Q: The target is a DUF86 domain-containing protein from Actinomycetes.

Target sequence: MSRTEPELLRTALLHLDFIDEYASMDLEQSVVVDAIALRLAGMIDALSGLPAPVLDDLFGEDWSAMRGLRNRIAHGYHLVAPEVLRITVIEELPDVREIIESRLRTS

Starting nanobody, numbered sequentially along the chain: QVQLQESGGGLVQAGGSLRLSCAASGNIDSINDMGWYRQAPGKEREFVAAILRSGATAYADSVKGRFTISRDNAKNTVYLQMNSLKPEDTAVYYCASLDYDYWGQGTQVTVSS

Structure prediction before any mutation:
Amino acid sequence: MSRTEPELLRTALLHLDFIDEYASMDLEQSVVVDAIALRLAGMIDALSGLPAPVLDDLFGEDWSAMRGLRNRIAHGYHLVAPEVLRITVIEELPDVREIIESRLRTS
Amino acid sequence: QVQLQESGGGLVQAGGSLRLSCAASGNIDSINDMGWYRQAPGKEREFVAAILRSGATAYADSVKGRFTISRDNAKNTVYLQMNSLKPEDTAVYYCASLDYDYWGQGTQVTVSS
């Protein structure tokens, strides 16, 4: 059964809520970093259920970067630097959350 | 179909500086976040620095305070300024997209004591 746009967006927000919780923990610990990476993949997988025109409208060029990150978590995780995950959480995810929340408010 | 070309490597004395460049060409619309990795003989490739599309930067602890990554979007070029070089920085330096689909050929940096 296909999931609706609001269901997919709320699933992505659930993953973001967990990431915010984990980001308050000790990011020097690999288990915390691994949990964040898993939730990032989950968020991106939820968003990938949206039609391509919706993803382009919401994220534009940033969507290809998000897909790339998800693929590397699945297939090249040994190359993913914890330092990059940290700055992604701090500097990039707040904008992603606002985009998703705004879409839910206006749909 | 992105080509990444490193340049700027060489031999330098400890305490010296080098600036590495990574020029991107081809279908560059498919790349966003960029980074530098390095590999010393007999060791695994390790993260050095990254710059995200947003401009945010990250560094390995071993180079923080000494190395600076920057980007010139008009030239599609990423730079690594390496100051206060140590013999331990000796390695082949690779430029990469952070989805890891694209890597440069590497440029040798050798720091003599």

All structures and outcomes here are computed predictions, and none has been checked by experiment.

What do the replacements Leu52→Arg in the nanobody's CDR2 and Tyr100→Glu in CDR3 do?

A: They are predicted to weaken binding greatly. In the parent sequence, Leu52 rests against the target's Ile87 and Glu92, while Tyr100 lies against target Arg72 and Leu79 and hydrogen-bonds to the Leu79 backbone. The variant cannot be placed reliably, so its contacts are unknown. Trading an aromatic ring for a short acid may be costly. Neither change is kept.

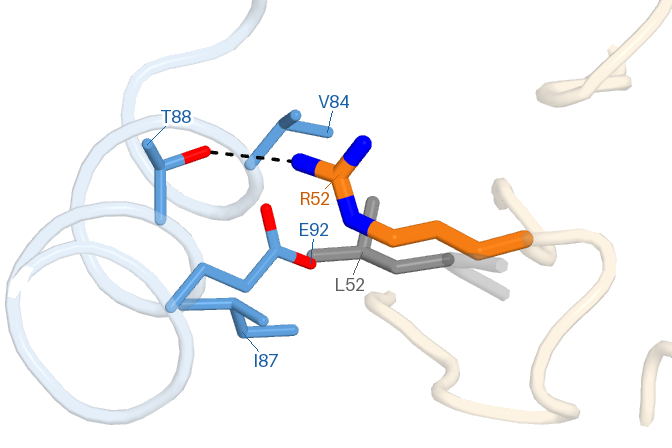
Leu52→Arg near target Val84, Ile87, Thr88 and Glu92, with the old side chain gray, the new one orange and target residues blue. Here and below, any dashes link polar atoms that lie close in one sampled model; only those that persist from model to model count as bonds in the text.

Q: What about Arg53→Phe in CDR2 with Asp101→Tyr in CDR3?

A: This variant is expected to be a weaker binder and is set aside. Arg53 forms salt bridges with the target's Glu61 and Asp62, which an uncharged phenylalanine cannot replace. Asp101 has no lasting target contact. Lost charge pairing is a plausible cause, though the new binding position is uncertain.

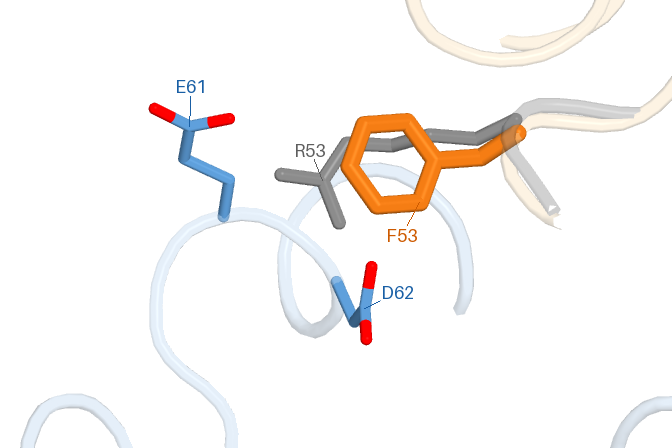
Arg53→Phe laid onto the parent's pose, with target Glu61 and Asp62.

Q: And Ala50→Pro in CDR2 with Asp101→Gly?

A: The pair is much less likely to bind, by the model, so the parent sequence stays. Ala50 only grazes target Val84, and no dependable complex emerges for the variant. Proline restricts a backbone and glycine loosens it, so either might disturb the nanobody's shape.

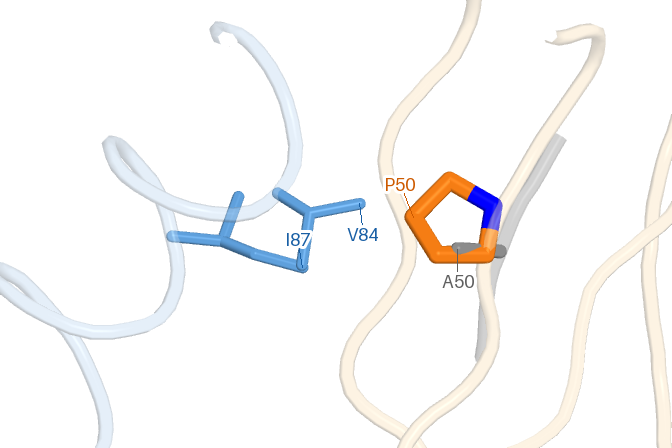
Ala50→Pro laid onto the parent's pose, with target Val84 and Ile87.

Q: How do Ala50→Ile and Asp101→Tyr fare together?

A: They are predicted to weaken binding and are dropped. Again the complex is uncertain, and the sparse original contacts explain little. Position 50 may have little room beside target Val84, or Asp101 may support its own loop, but these steps cannot separate the possibilities.

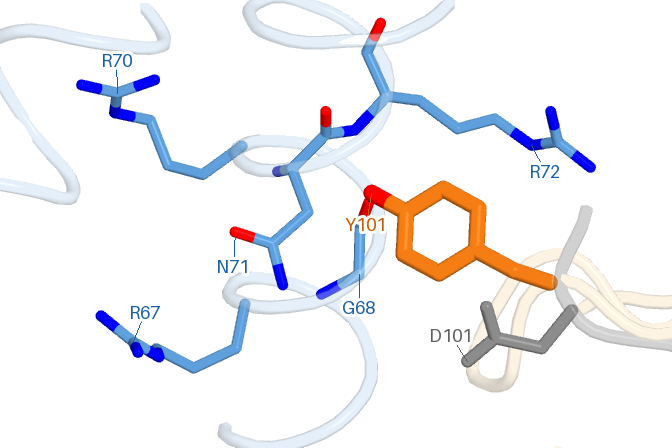
Asp101→Tyr with target Arg67, Gly68, Arg70, Asn71 and Arg72.

Q: What happens with Ser30→Ile in CDR1 and Ala56→Asn in CDR2?

A: The result is expected to be a stronger binder and becomes the parent sequence. Asn56 keeps alanine's contact with target Glu91 and adds a hydrogen bond to Glu92, a natural partner for an amide. Position 30 makes no consistent contact before or after.

CDR3 also resettles. The backbones of Ser97 and Asp99 hydrogen-bond to target Arg72 and Asn71, respectively, and Tyr100 shifts its packing from Arg72 and Leu79 to Asn71. In CDR2, Leu52 eases away from target Ile87. The Asn56 bond may help, but neither replacement is isolated.

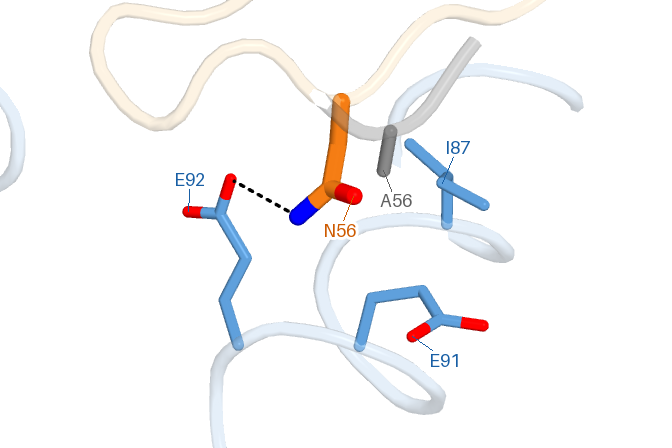
Ala56→Asn with target Ile87, Glu91 and Glu92.

Q: What follows from Ser54→Asn and Tyr59→Asn, both in CDR2?

A: Binding is predicted to weaken sharply, and both are discarded. Ser54 hydrogen-bonds to target Glu92, while Tyr59 just brushes Glu83. The variant has no trustworthy placement. Asparagine can also donate a hydrogen bond, but its longer reach may not suit the spacing at position 54.

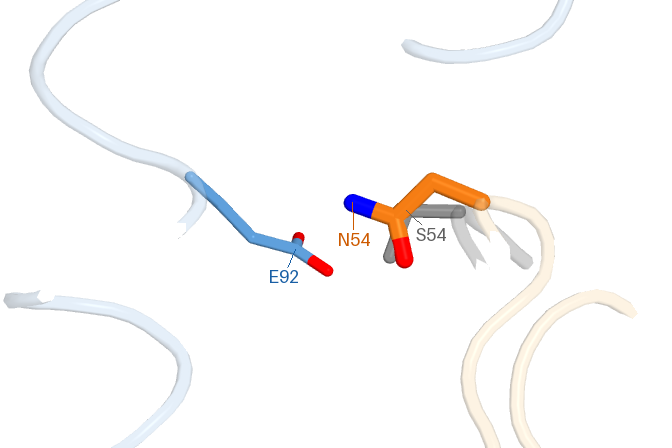
Ser54→Asn laid onto the parent's pose, with target Glu92.

Q: What about Asn32→Tyr and Asp33→Glu in CDR1?

A: This design is less likely to bind, by the model, and is not kept. Asn32 hydrogen-bonds to target Ser64 and sits against Ser64 and Ala65, whereas tyrosine only skims Ser64. Asp33 hardly reaches target Ala65, but the longer glutamate forms a salt bridge with Arg72, which Leu98 now also rests against.

Meanwhile, hydrogen bonds from framework Tyr37 to the target's Leu79 backbone and from the Ser97 backbone to Arg72 disappear, as does Tyr100's contact with Asn71. The new salt bridge apparently does not repay these losses.

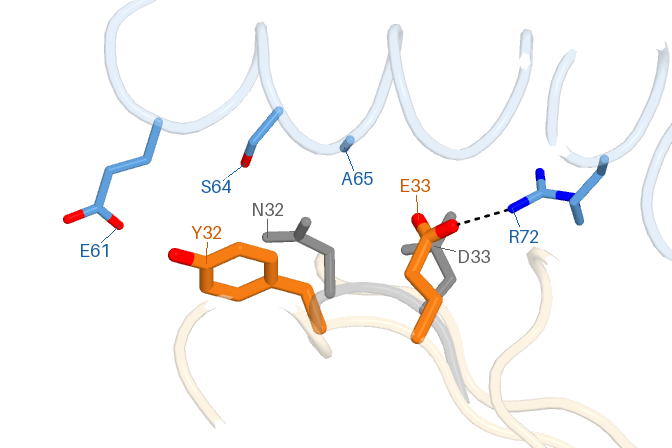
Asn32→Tyr and Asp33→Glu with target Glu61, Ser64, Ala65 and Arg72.

Q: And Asn56→Lys with Tyr100→Arg?

A: The variant is expected to be a far weaker binder, leaving the parent sequence in place. Asn56 engages target Glu91 and Glu92, while Tyr100 lies against Asn71 and bonds through its backbone to Arg72. Lysine looks complementary to the glutamates, but no reliable arrangement appears. Arginine at 100 might be unwelcome near the target's own Arg72.

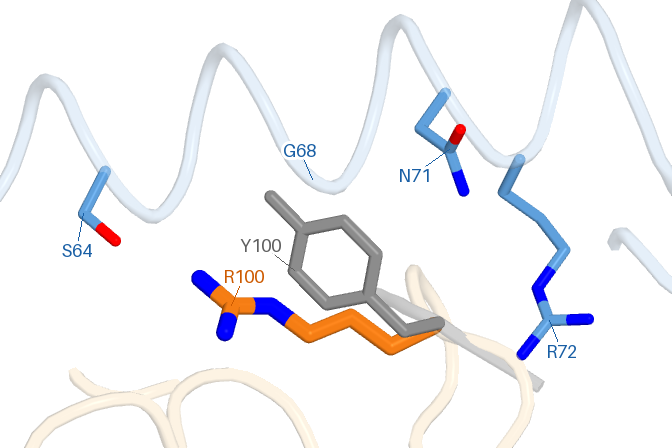
Tyr100→Arg laid onto the parent's pose, with target Ser64, Gly68, Asn71 and Arg72.

Q: What do Leu52→Phe and Tyr100→Trp do?

A: They are predicted to weaken binding and are not carried forward. Phe52 presses against target Val84, Ile87 and Glu92, which leucine only grazes in this parent. Trp100 trades target Asn71 for Leu69, Arg72 and Val80, keeping its backbone bond to Arg72, and the Asp99 backbone gains one there too.

However, Asn32 loses its hold on target Ser64 and Ala65, and the nanobody's Asp29 approaches the like-charged Glu61. The larger rings may gain local contact at the expense of CDR1's fit.

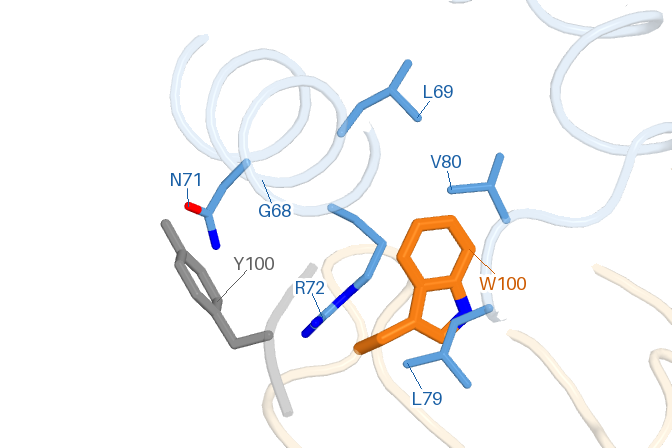
Tyr100→Trp with target Gly68, Leu69, Asn71, Arg72, Leu79 and Val80.

Q: How does Asn56→Gln fare with Ala58→Arg, also in CDR2?

A: The pair is far less likely to bind, by the model, and is dropped. Ala58 sits against target Glu83 and Val84, where arginine may be too bulky despite its complementary charge. Glutamine lengthens the amide that bonds to target Glu92. Without a dependable complex, crowding remains an inference.

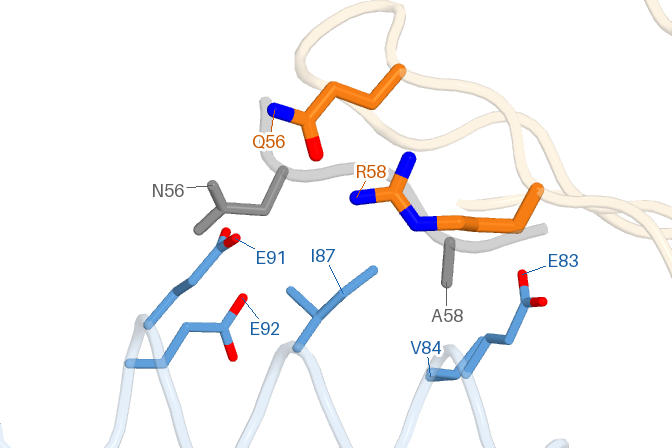
Ala58→Arg and Asn56→Gln with target Glu83, Val84, Ile87, Glu91 and Glu92.

Q: And Asn56→Leu with Ala58→Leu?

A: This too is expected to be a much weaker binder, so the parent sequence stands. Its placement is unresolved, but leucine cannot make Asn56's hydrogen bond to target Glu92, and it adds bulk beside Glu83 and Val84. Both steps fit a preference for compact side chains here.

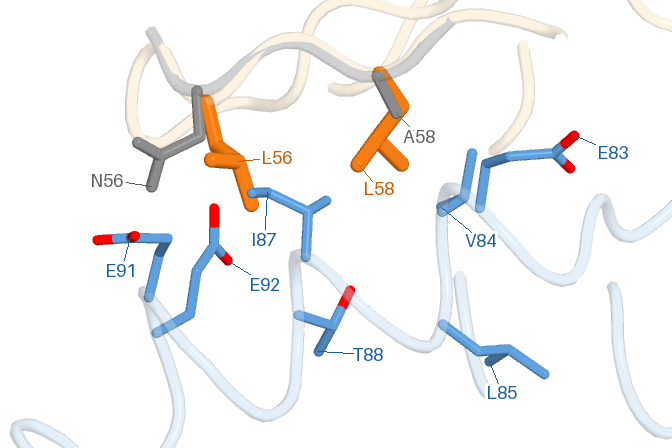
Ala58→Leu and Asn56→Leu laid onto the parent's pose, with target Glu83, Val84, Ile87, Glu91 and Glu92.

Q: What about Tyr59→Asn with Leu98→Pro in CDR3?

A: A large weakening of binding is predicted, and neither is retained. Position 59 brushes target Glu83 either way. Leu98 rests against target Val84 and hydrogen-bonds through its backbone to Arg72, while proline merely leans on Arg72. Tyr100 also loses its Asn71 contact and its bond to Arg72. Proline may distort the loop, although Asn59 appears in an earlier unfavorable pair too.

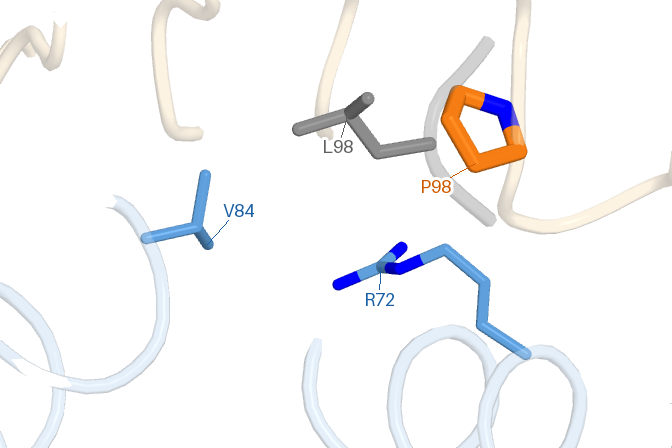
Leu98→Pro with target Arg72 and Val84.

Q: What happens with Asn32→His and Leu52→Lys?

A: Together they are predicted to strengthen binding, giving the new parent sequence. His32 preserves the hydrogen bond to target Ser64 and the contacts with Ser64 and Ala65. Lys52 turns leucine's glancing contacts into close ones with target Thr88 and Glu92, hydrogen-bonding to the threonine and forming a salt bridge with the glutamate.

Ser54 also nestles against Glu92, although Leu98 loses its backbone bond to target Arg72. Lysine's fit to this acidic patch is a plausible contributor, but histidine's share is unknown.

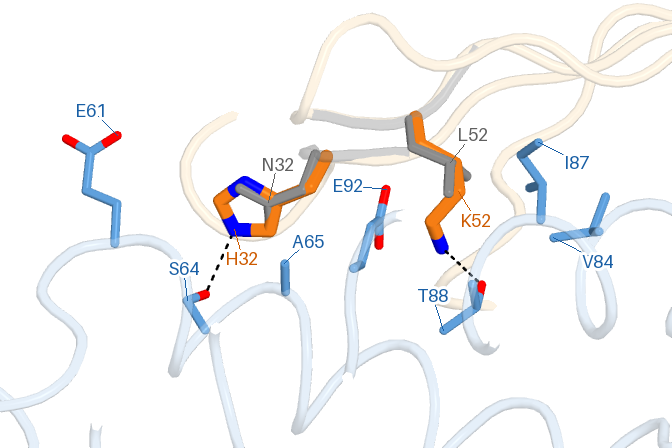
Leu52→Lys and Asn32→His with target Glu61, Ser64, Ala65, Val84, Ile87, Thr88 and Glu92.

Q: And Lys52→Glu with Asp99→His in CDR3?

A: The variant is much less likely to bind, by the model, and is set aside. Asp99 lies against target Gly68 and bonds through its backbone to Asn71. The new contacts cannot be established, but reversing the charge at 52 forfeits the salt bridge and probably brings repulsion from target Glu92.

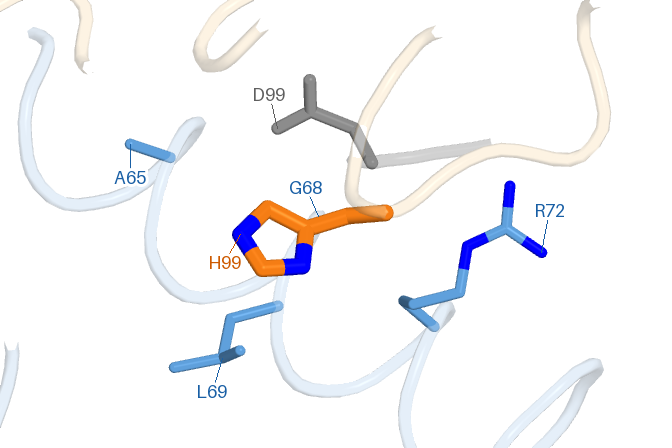
Asp99→His laid onto the parent's pose, with target Ala65, Gly68, Leu69 and Arg72.

Q: What do Lys52→Leu and Asp99→Tyr do?

A: This design is expected to be a stronger binder and becomes the parent sequence. The restored Leu52 still touches target Glu92 but gives up the salt bridge and the Thr88 bond. Tyr99 lacks aspartate's backbone bond to target Asn71, yet spreads across Ala65, Gly68 and Leu69. Small helix residues such as alanine and glycine leave a shallow surface that can suit a flat ring.

Leu98 regains its backbone bond to target Arg72, and Tyr100 bonds to the Ser64 backbone, while His32 lets go of Ser64 and Ala65. CDR3's broader coverage seems to outweigh the losses.

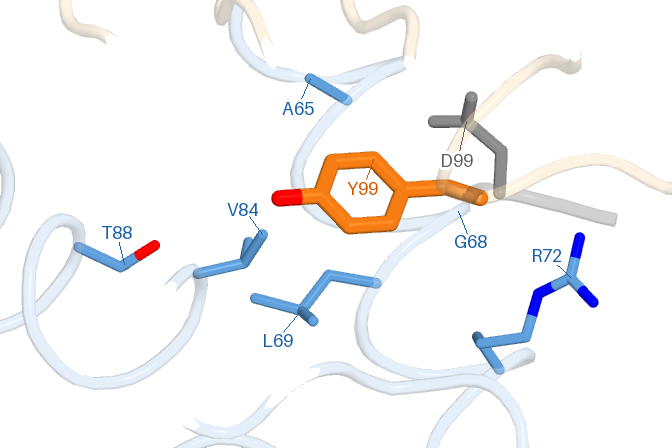
Asp99→Tyr with target Ala65, Gly68, Leu69, Arg72, Val84 and Thr88.

Q: What about His32→Arg and Leu52→Tyr?

A: They are predicted to weaken binding severely and are discarded. Arg32 forms a salt bridge with target Glu61, which histidine only grazes, but Arg53 loses its own bridge to Glu61 and bonds to that residue's backbone instead. Tyr52 leaves target Glu92 for Val84 and Ile87, hydrogen-bonding to the Val84 backbone. The arginines may compete for the same acid, and the ring may unsettle CDR2.

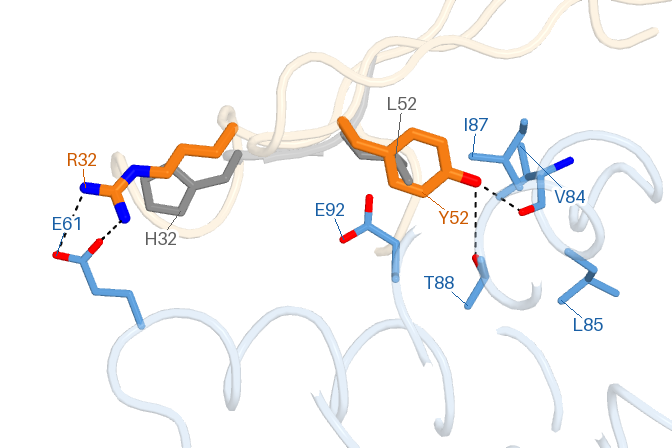
Leu52→Tyr and His32→Arg with target Glu61, Val84, Leu85, Ile87, Thr88 and Glu92.

Q: And Ser97→Asp with Tyr100→Arg, both in CDR3?

A: The result is expected to be a far weaker binder and is not kept. Asp97 loses serine's faint contact with target Arg72. Arg100 hydrogen-bonds to target Ser64 and lies against Ser64 and Ala65, giving up tyrosine's Gly68 contact and backbone bond to Arg72.

Ile30 and Leu52 gain contact with target Glu61 and Ile87, respectively, but the Arg53 bridge to Glu61 and the Asn56 bond to Glu92 vanish. The CDR3 changes seem to shift the whole interface.

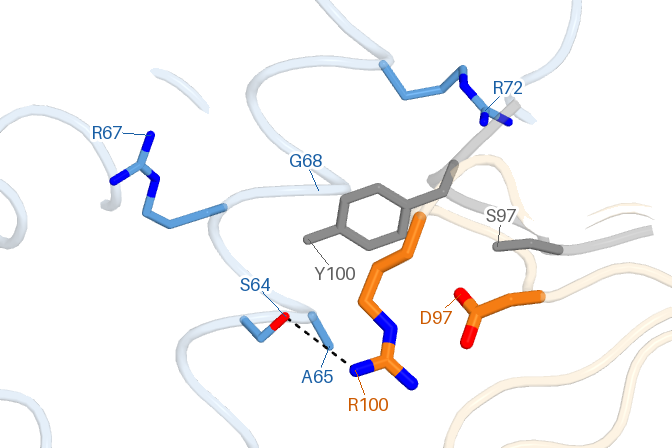
Tyr100→Arg and Ser97→Asp with target Ser64, Ala65, Arg67, Gly68 and Arg72.

Q: Which design is best overall?

A: The one carrying Ser30→Ile, Asn32→His, Ala56→Asn and Asp99→Tyr, with leucine back at 52. It is expected to be a much stronger binder than the starting nanobody, and its interface is predicted with confidence.

Final sequence: QVQLQESGGGLVQAGGSLRLSCAASGNIDIIHDMGWYRQAPGKEREFVAAILRSGNTAYADSVKGRFTISRDNAKNTVYLQMNSLKPEDTAVYYCASLYYDYWGQGTQVTVSS

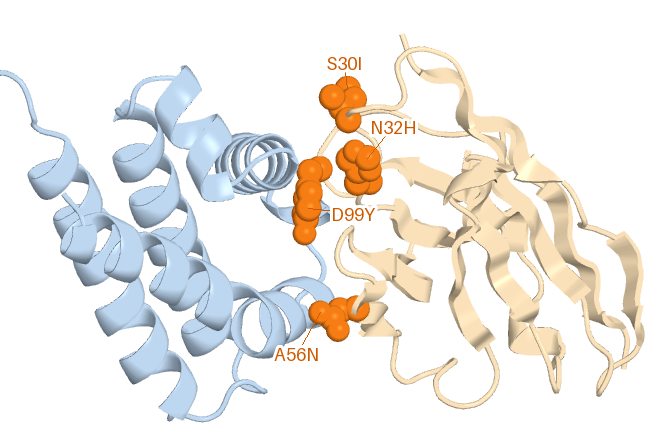
The whole final complex, with the target pale blue, the nanobody pale orange and side chains that differ from the start as orange spheres.

Q: What does this target want from a binder?

A: The predictions favor a CDR2 that complements the target's acids: Arg53 for Glu61 and Asp62, and short hydrogen-bond donors, Ser54 and Asn56, for Glu92. Position 52 accommodates leucine or lysine. A small Ala58 and framework Phe47 cover the region around target Glu83 and Val84.

In CDR3 they favor Leu98 against target Val84 and tyrosines at 99 and 100 along the helix from Ser64 to Leu69, with the backbones of 98 and 100 bonding to Arg72.

They disfavor designs with rings, glutamate or arginine at 52, bulkier residues at 56 and 58, proline at 50 or 98, or a charge at 100. Because replacements come in pairs, these individual preferences are inferences. A new contact appears worthwhile only when the rest of the interface can accommodate it.